# Fitting a nanobody to a YHS domain

A surface that mixes oily and charged side chains poses a chemical problem: a binder must cover the former without stranding the latter away from water or a partner. The site studied here, on a bacterial YHS domain-containing protein, presented such a mixture to a nanobody. All structures and effects on binding were computed, and none was measured.

Target sequence: MKGDENDPDEFSVVENKKIYFCCGSCVSKFDENQAYYIKAIPELQKKFTDAELKKIGVDKVELLEQRFCPIYPERIINPNSKTIEYKGKTIYLWSSSAARRWARDADRYYEEAVNAGILK

Starting nanobody: QVQLQESGGGLVQPGGSLRLSCTASESKPNLYSTGWYRQISGKERELVARIIHVLGMYDYSDSVKGRFTITRDNTKNTVYLQMNSLKRGDTAVYYCNARRYKRLKDNPIWGQGTQVTVSS

Predicted complex (target, then binder):
Amino acid sequence: MKGDENDPDEFSVVENKKIYFCCGSCVSKFDENQAYYIKAIPELQKKFTDAELKKIGVDKVELLEQRFCPIYPERIINPNSKTIEYKGKTIYLWSSSAARRWARDADRYYEEAVNAGILK
Amino acid sequence: QVQLQESGGGLVQPGGSLRLSCTASESKPNLYSTGWYRQISGKERELVARIIHVLGMYDYSDSVKGRFTITRDNTKNTVYLQMNSLKRGDTAVYYCNARRYKRLKDNPIWGQGTQVTVSS
Repeated sequence: MKGDENDPDEFSVVENKKIYFCCGSCVSKFDENQAYYIKAIPELQKKFTDAELKKIGVDKVELLEQRFCPIYPERIINPNSKTIEYKGKTIYLWSSSAARRWARDADRYYEEAVNAGILK
Repeated sequence: QVQLQESGGGLVQPGGSLRLSCTASESKPNLYSTGWYRQISGKERELVARIIHVLGMYDYSDSVKGRFTITRDNTKNTVYLQMNSLKRGDTAVYYCNARRYKRLKDNPIWGQGTQVTVSS
């Protein structure tokens, strides 16, 4: 009884194409950052023609230097993600939960993220 | 180093079903995507289905939509391909494929392949 990953009720529509997601949280972040994610995810970018990409605004996107969340490293962050200042650097985090975890042990998470190539 | 272990192939009659499994060797493999490709004899390897974990997105080739379903079980680091309504044209070697998000430019990781034969 695991219909959620294969259940088509979590989707977004871009240029008359349905894009399916696992959960409402992912749909919400995508909907708030469509051009960014389409640029950031090559498999998604390939679903659109060059004309459609320009219409969406993908050509105007500059990807952040930081690509992934240091706390949830499976997640691509976006320009509207939560931020925390750490030793003069802006750190992007997937969620409020990630920000709380970061704050509890920032030096350790920073070191781990640098070792993982997520941060510099 | 992540390795992929495939299982579940075999011989089945047209209209039958098979379920393929692909298990990653590490407990926290930090995968960008996991999916299935197939190689029909005499043709190039082609996408069947994949999960793009970094945003929870699902991607199916047109030839299998409605018949094949990809799911994951993160507690077992396993991705499944349920193949229903199999046709003789689905006969192929099926390969599990994964990419890491830590090093997006690294070569994809491939399993050894599992034979699926649809024959009466």

Residues are numbered sequentially along each chain, without an antibody numbering scheme. Each mutant was made from, and compared with, the working design, meaning the best one so far.

## The CDR2 contact surface

Met57Ser/Tyr58Ser ranked far worse than the starting design and had no reliable docked structure. In CDR2, Met57 had rested against target Ile19 and Leu44, while Tyr58 lay against target Glu5, Phe21 and Cys22 and formed a backbone hydrogen bond with Tyr20. Serine can keep backbone bonds but offers little nonpolar surface, so lost packing was a likely cause.

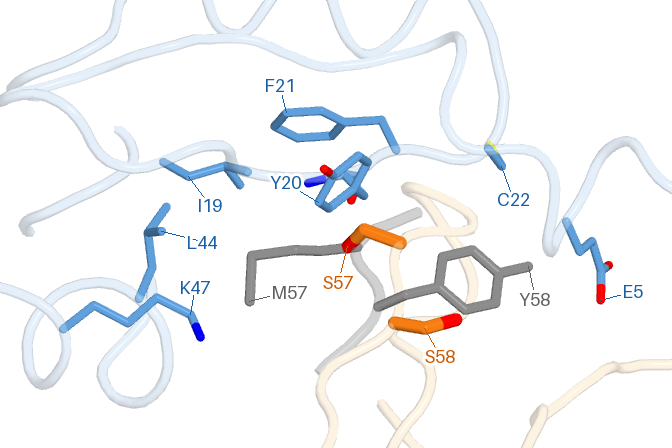
Met57Ser/Tyr58Ser on the earlier pose near target Ile19, Phe21 and Leu44, with old side chains gray, new ones orange and target residues blue. Dashes in these pictures mark polar contacts in a single prediction; the text counts only contacts that most of the models share.

Asn30Gln/Val54Thr also scored far below the start, with its placement uncertain. Asn30 in CDR1 had only grazed target Pro73, but Val54 had contacted Ile41, Phe68, Glu74 and Ile76. Threonine swaps one of valine's methyls for a hydroxyl, which may have suited these mostly oily neighbors poorly.

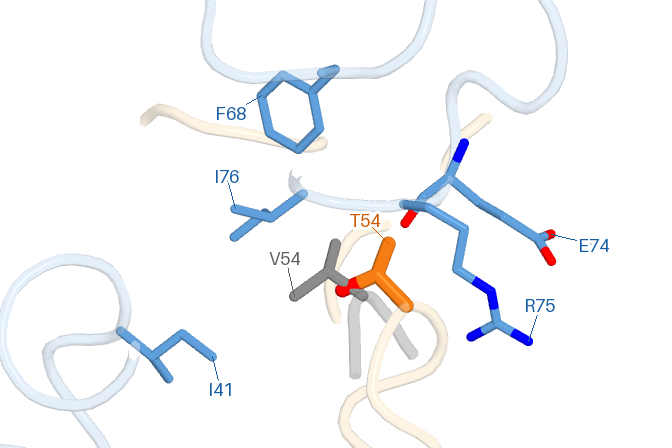
Val54Thr on the earlier pose among target Ile41, Phe68, Glu74 and Ile76.

For Tyr58Glu/Tyr101Trp, predicted binding was much weaker, and no dependable pose emerged. Tyr101 in CDR3 had lain against target Phe68, Pro73 and Glu74, hydrogen bonding to the Pro73 backbone. Tryptophan is bulkier and lacks the hydroxyl, while Glu58 could have been repelled by target Glu5.

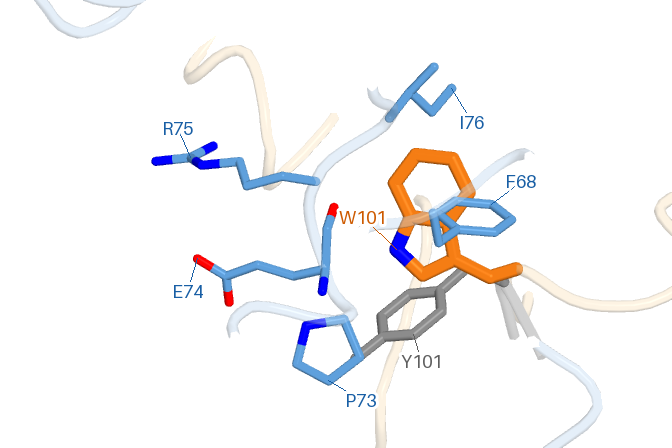
Tyr101Trp on the earlier pose beside target Phe68, Pro73 and Glu74.

Tyr58Phe/Asp59Gly ranked far worse and could not be placed reliably. The ring at 58 survived without its hydroxyl, but glycine removed the Asp59 salt bridge to target Lys47 and may have loosened the backbone. Keeping the ring was therefore not enough in this pairing.

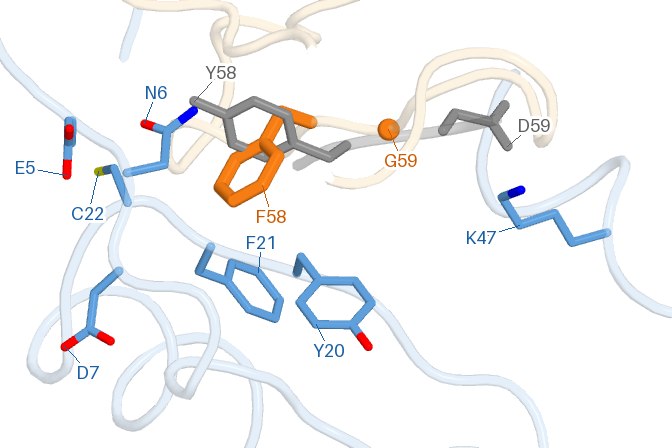
Tyr58Phe/Asp59Gly with target Glu5, Phe21, Cys22 and Lys47.

Leu55Ile/Met57Trp fell far below the start, again without a trustworthy pose. Leu55 had occupied a hydrophobic patch formed by target Phe21, Phe30, Tyr37, Ile41 and Trp94. Both changes preserved oily character, which suggested a problem of shape: isoleucine branches earlier, and tryptophan is wider and stiffer than methionine.

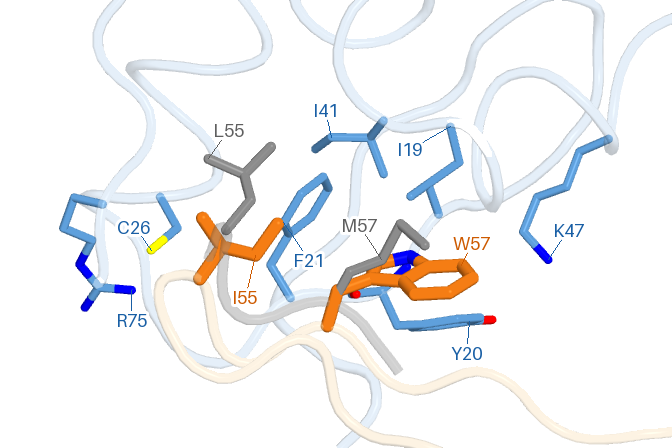
Leu55Ile/Met57Trp on the earlier pose near target Ile19, Phe21 and Ile41.

Predicted binding was much weaker for Tyr58Glu/Tyr101Arg, whose docking was unresolved. Arginine might have paired with target Glu74, but the mutant gave up both tyrosines' packing. Since Glu58 was shared with the earlier Trp101 mutant, neither replacement at 101 could be judged alone.

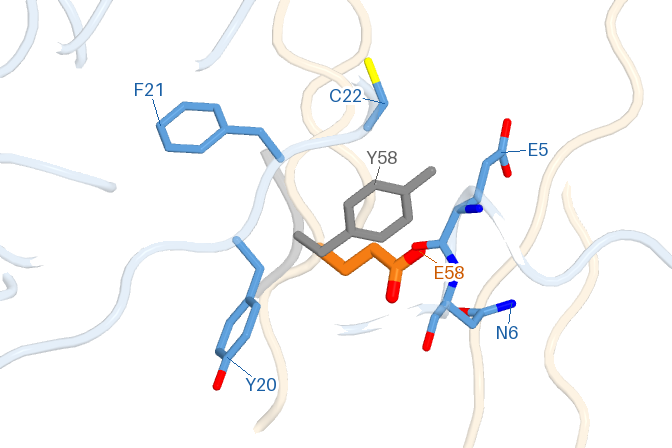
Tyr58Glu on the earlier pose beside target Glu5, Tyr20, Phe21 and Cys22.

Tyr58Lys/Lys102Leu ranked worse, though it kept a defined pose. Lys58 only brushed target Tyr20, losing tyrosine's packing and backbone bond. In CDR3, position 102 exchanged contact with target Ala116 for Phe68, a gain that apparently did not cover the losses.

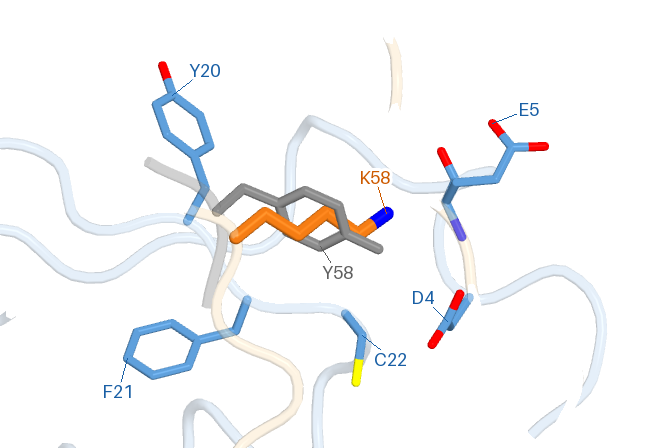
Tyr58Lys near target Glu5, Tyr20, Phe21 and Cys22.

## CDR3 and the hydrophobic patch

Lys102Arg/Leu104Phe scored far below the start, with no reliable placement. Of these CDR3 residues, Lys102 had touched target Ala116 and Leu104 had made no lasting contact. Those modest contacts did not explain so large a drop.

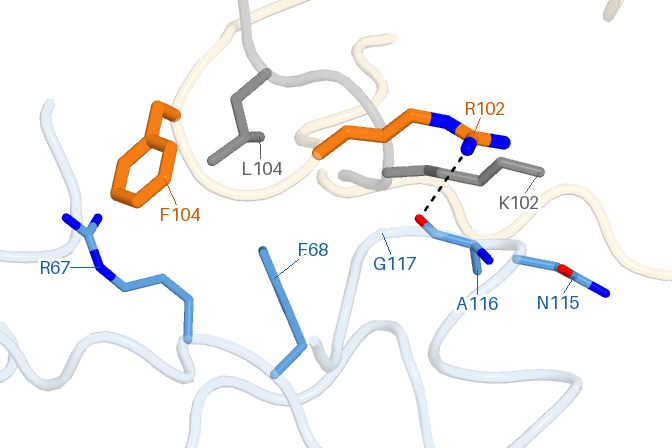
Lys102Arg/Leu104Phe near target Arg67, Phe68 and Ala116.

Leu55Ile/Leu104Gly ranked far better and became the working design. Ile55 retained target Phe21, Tyr37, Ile41 and Trp94 but lost Phe30, and Gly104 had no lasting contact. Elsewhere, binder Ser33 gained a hydrogen bond to target Glu43 and Tyr32 met Pro42, although some CDR2 packing disappeared and binder Arg50 approached the like-charged target Lys47.

Isoleucine may have fitted the patch better, or glycine may have relaxed CDR3; the pair did not separate these possibilities. The result did cast suspicion on Trp57 in the earlier Ile55 mutant.

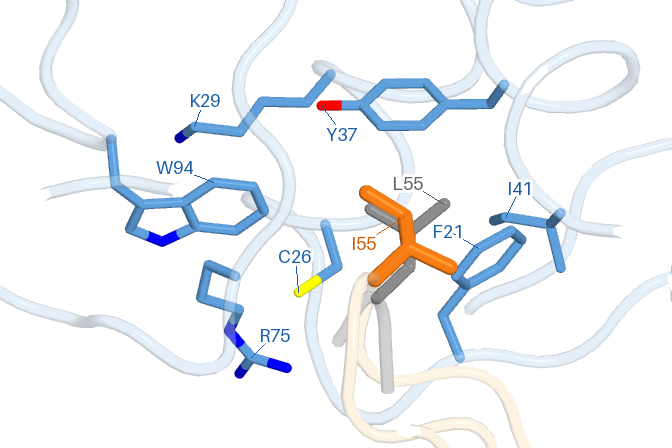
Leu55Ile among target Phe21, Tyr37, Ile41 and Trp94.

With Ser33Leu/Val54Ala, predicted binding was stronger again, and both changes were carried forward. Leu33 in CDR1 packed against target Glu43 where serine had hydrogen bonded. Ala54 lost target Ile41 but kept its packing and backbone bond with Ile76. The pose shifted: binder Tyr32 left Pro42 and Glu43 and gained Phe68, Asn30 settled against Pro73, and His53 met Glu74. A smaller, still nonpolar residue at 54 may have allowed this reseating, though Leu33 could also have contributed.

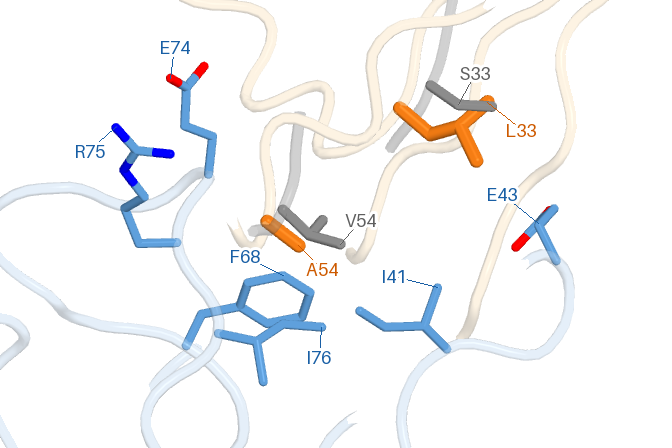
Ser33Leu/Val54Ala with target Ile41, Glu43 and Ile76.

Tyr101Asp/Gly104Arg ranked far worse than this working design and lacked a dependable pose. Tyr101 had by then rested on target Arg67 and Phe68, a broad contact that aspartate could hardly reproduce. Arginine also added bulk and charge where Gly104 had just grazed target Gly117.

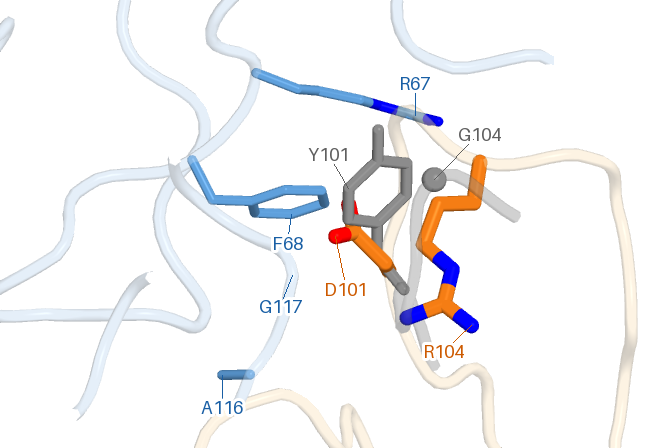
Tyr101Asp/Gly104Arg on the earlier pose near target Arg67, Phe68 and Gly117.

Tyr32Trp/Ile55Arg scored far below the working design, its position on the target uncertain. Ile55 had sat against target Phe21, Tyr37 and Trp94, where burying a charge would probably be costly. Tryptophan may also have crowded the place Tyr32 held against target Phe68 and Glu74.

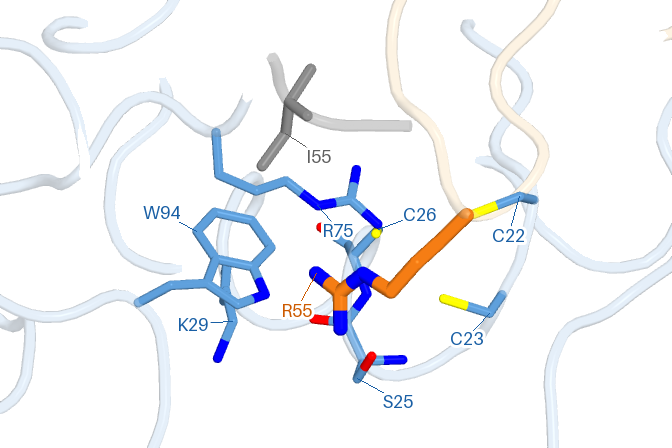
Ile55Arg on the earlier pose near target Cys26, Lys29 and Trp94.

Ile55Met/Arg99Glu weakened predicted binding. Met55 reached further across the patch, adding target Cys26, Lys29, Phe30 and Ile41. In CDR3, however, the Arg99 salt bridge to target Glu43 gave way to neighboring negative charges, and binder Tyr32 lost Phe68. Repulsion plausibly outweighed the extra packing, leaving methionine's own merit unknown.

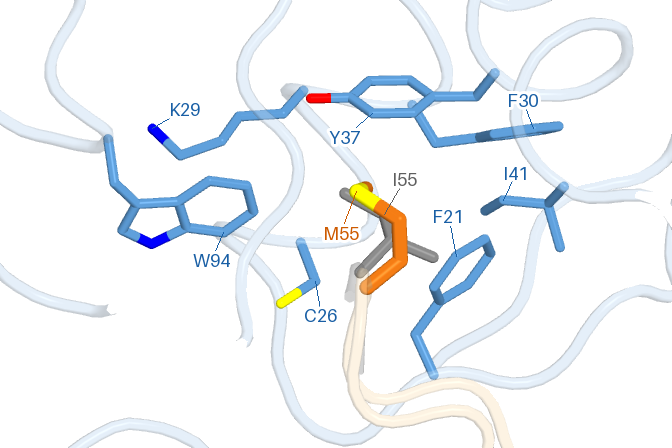
Ile55Met among target Phe21, Cys26, Phe30, Tyr37 and Trp94.

## CDR1 and the rim around target Glu74

Asn30Ser/Asp106Phe ranked worse. Ser30 lost asparagine's contact with target Pro73, while Phe106 in CDR3 packed against Pro73 and Glu74; aspartate had only skimmed Arg67. The pose moved, separating binder Tyr32, Leu33 and Met57 from target Phe68, Glu43 and Lys47, respectively. The new contacts seemed to come at the expense of established ones.

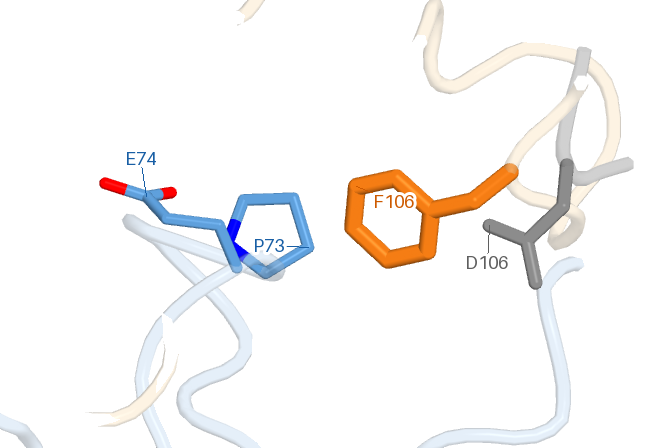
Asp106Phe beside target Pro73 and Glu74, with the old binder laid onto the new pose.

Tyr32Phe/Arg103Lys scored about level with the working design and was not adopted. Phe32 kept target Phe68 but lost Glu74, and Lys103 lost arginine's faint contact with target Ala116 and Gly117. Binder Tyr58 gained hydrogen bonds to the backbone of target Asp4 and Glu5. The ring at 32 thus appeared to matter more than its hydroxyl.

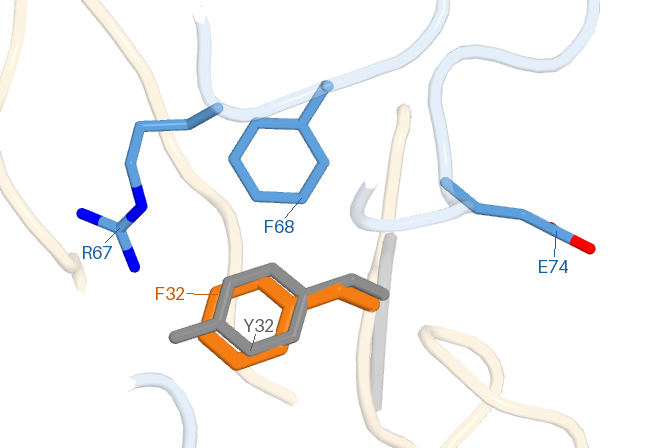
Tyr32Phe near target Arg67, Phe68 and Glu74.

Leu31Tyr/Ile52Asn scored below the working design. Position 31 in CDR1 made only glancing contact with target Glu74 either way, whereas Asn52 in CDR2 lost isoleucine's packing against Ile41. The salt bridge from binder Arg99 and the contact of Tyr101 with target Arg67 also vanished. A polar amide was probably a poor partner for Ile41.

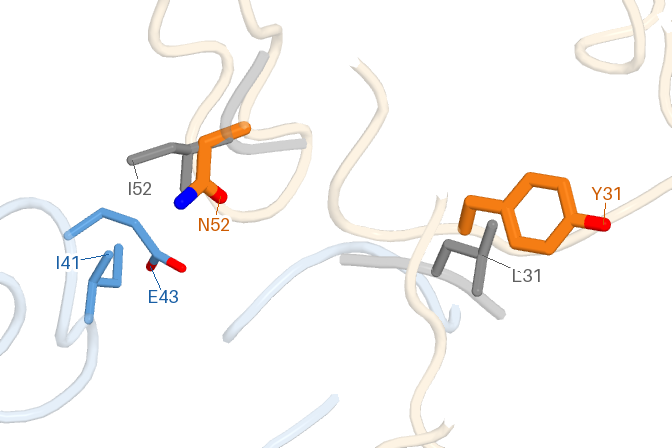
Leu31Tyr/Ile52Asn with target Ile41 and Glu43.

## The assembled interface

The best design carried Ser33Leu/Val54Ala/Leu55Ile/Leu104Gly. It ranked far better than the start, and its interface was predicted with confidence.

Final nanobody: QVQLQESGGGLVQPGGSLRLSCTASESKPNLYLTGWYRQISGKERELVARIIHAIGMYDYSDSVKGRFTITRDNTKNTVYLQMNSLKRGDTAVYYCNARRYKRGKDNPIWGQGTQVTVSS

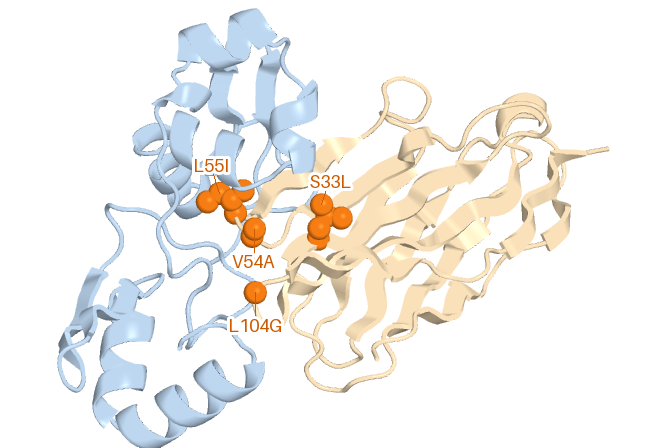
The final complex, with the target pale blue, the binder pale orange and side chains that differ from the start as orange spheres.

Because changes came in pairs, individual preferences remained inferences. The predictions favored a nonpolar CDR2 core: Ile52 against target Ile41, a small Ala54 against Ile76, Ile55 against Phe21, Tyr37 and Trp94, and a flexible Met57 against Ile19, Phe21, Leu44 and Lys47. Backbone bonds from binder residues 53, 54, 56 and 58 to target Arg75, Ile76, Cys22 and Tyr20 held this loop in register.

Around that core, they favored tyrosine at binder position 58, aromatic rings at 32 and 101 against target Phe68, Leu33 against Glu43, and glycine at 104. Charges were best kept complementary, with binder Asp59, Arg72 and Arg99 facing target Lys47, Glu74 and Glu43, respectively. The predictions argued against polar or charged residues in the oily core, much larger side chains at 57 or 104, an acid facing target Glu43, and extra contacts that displaced existing ones.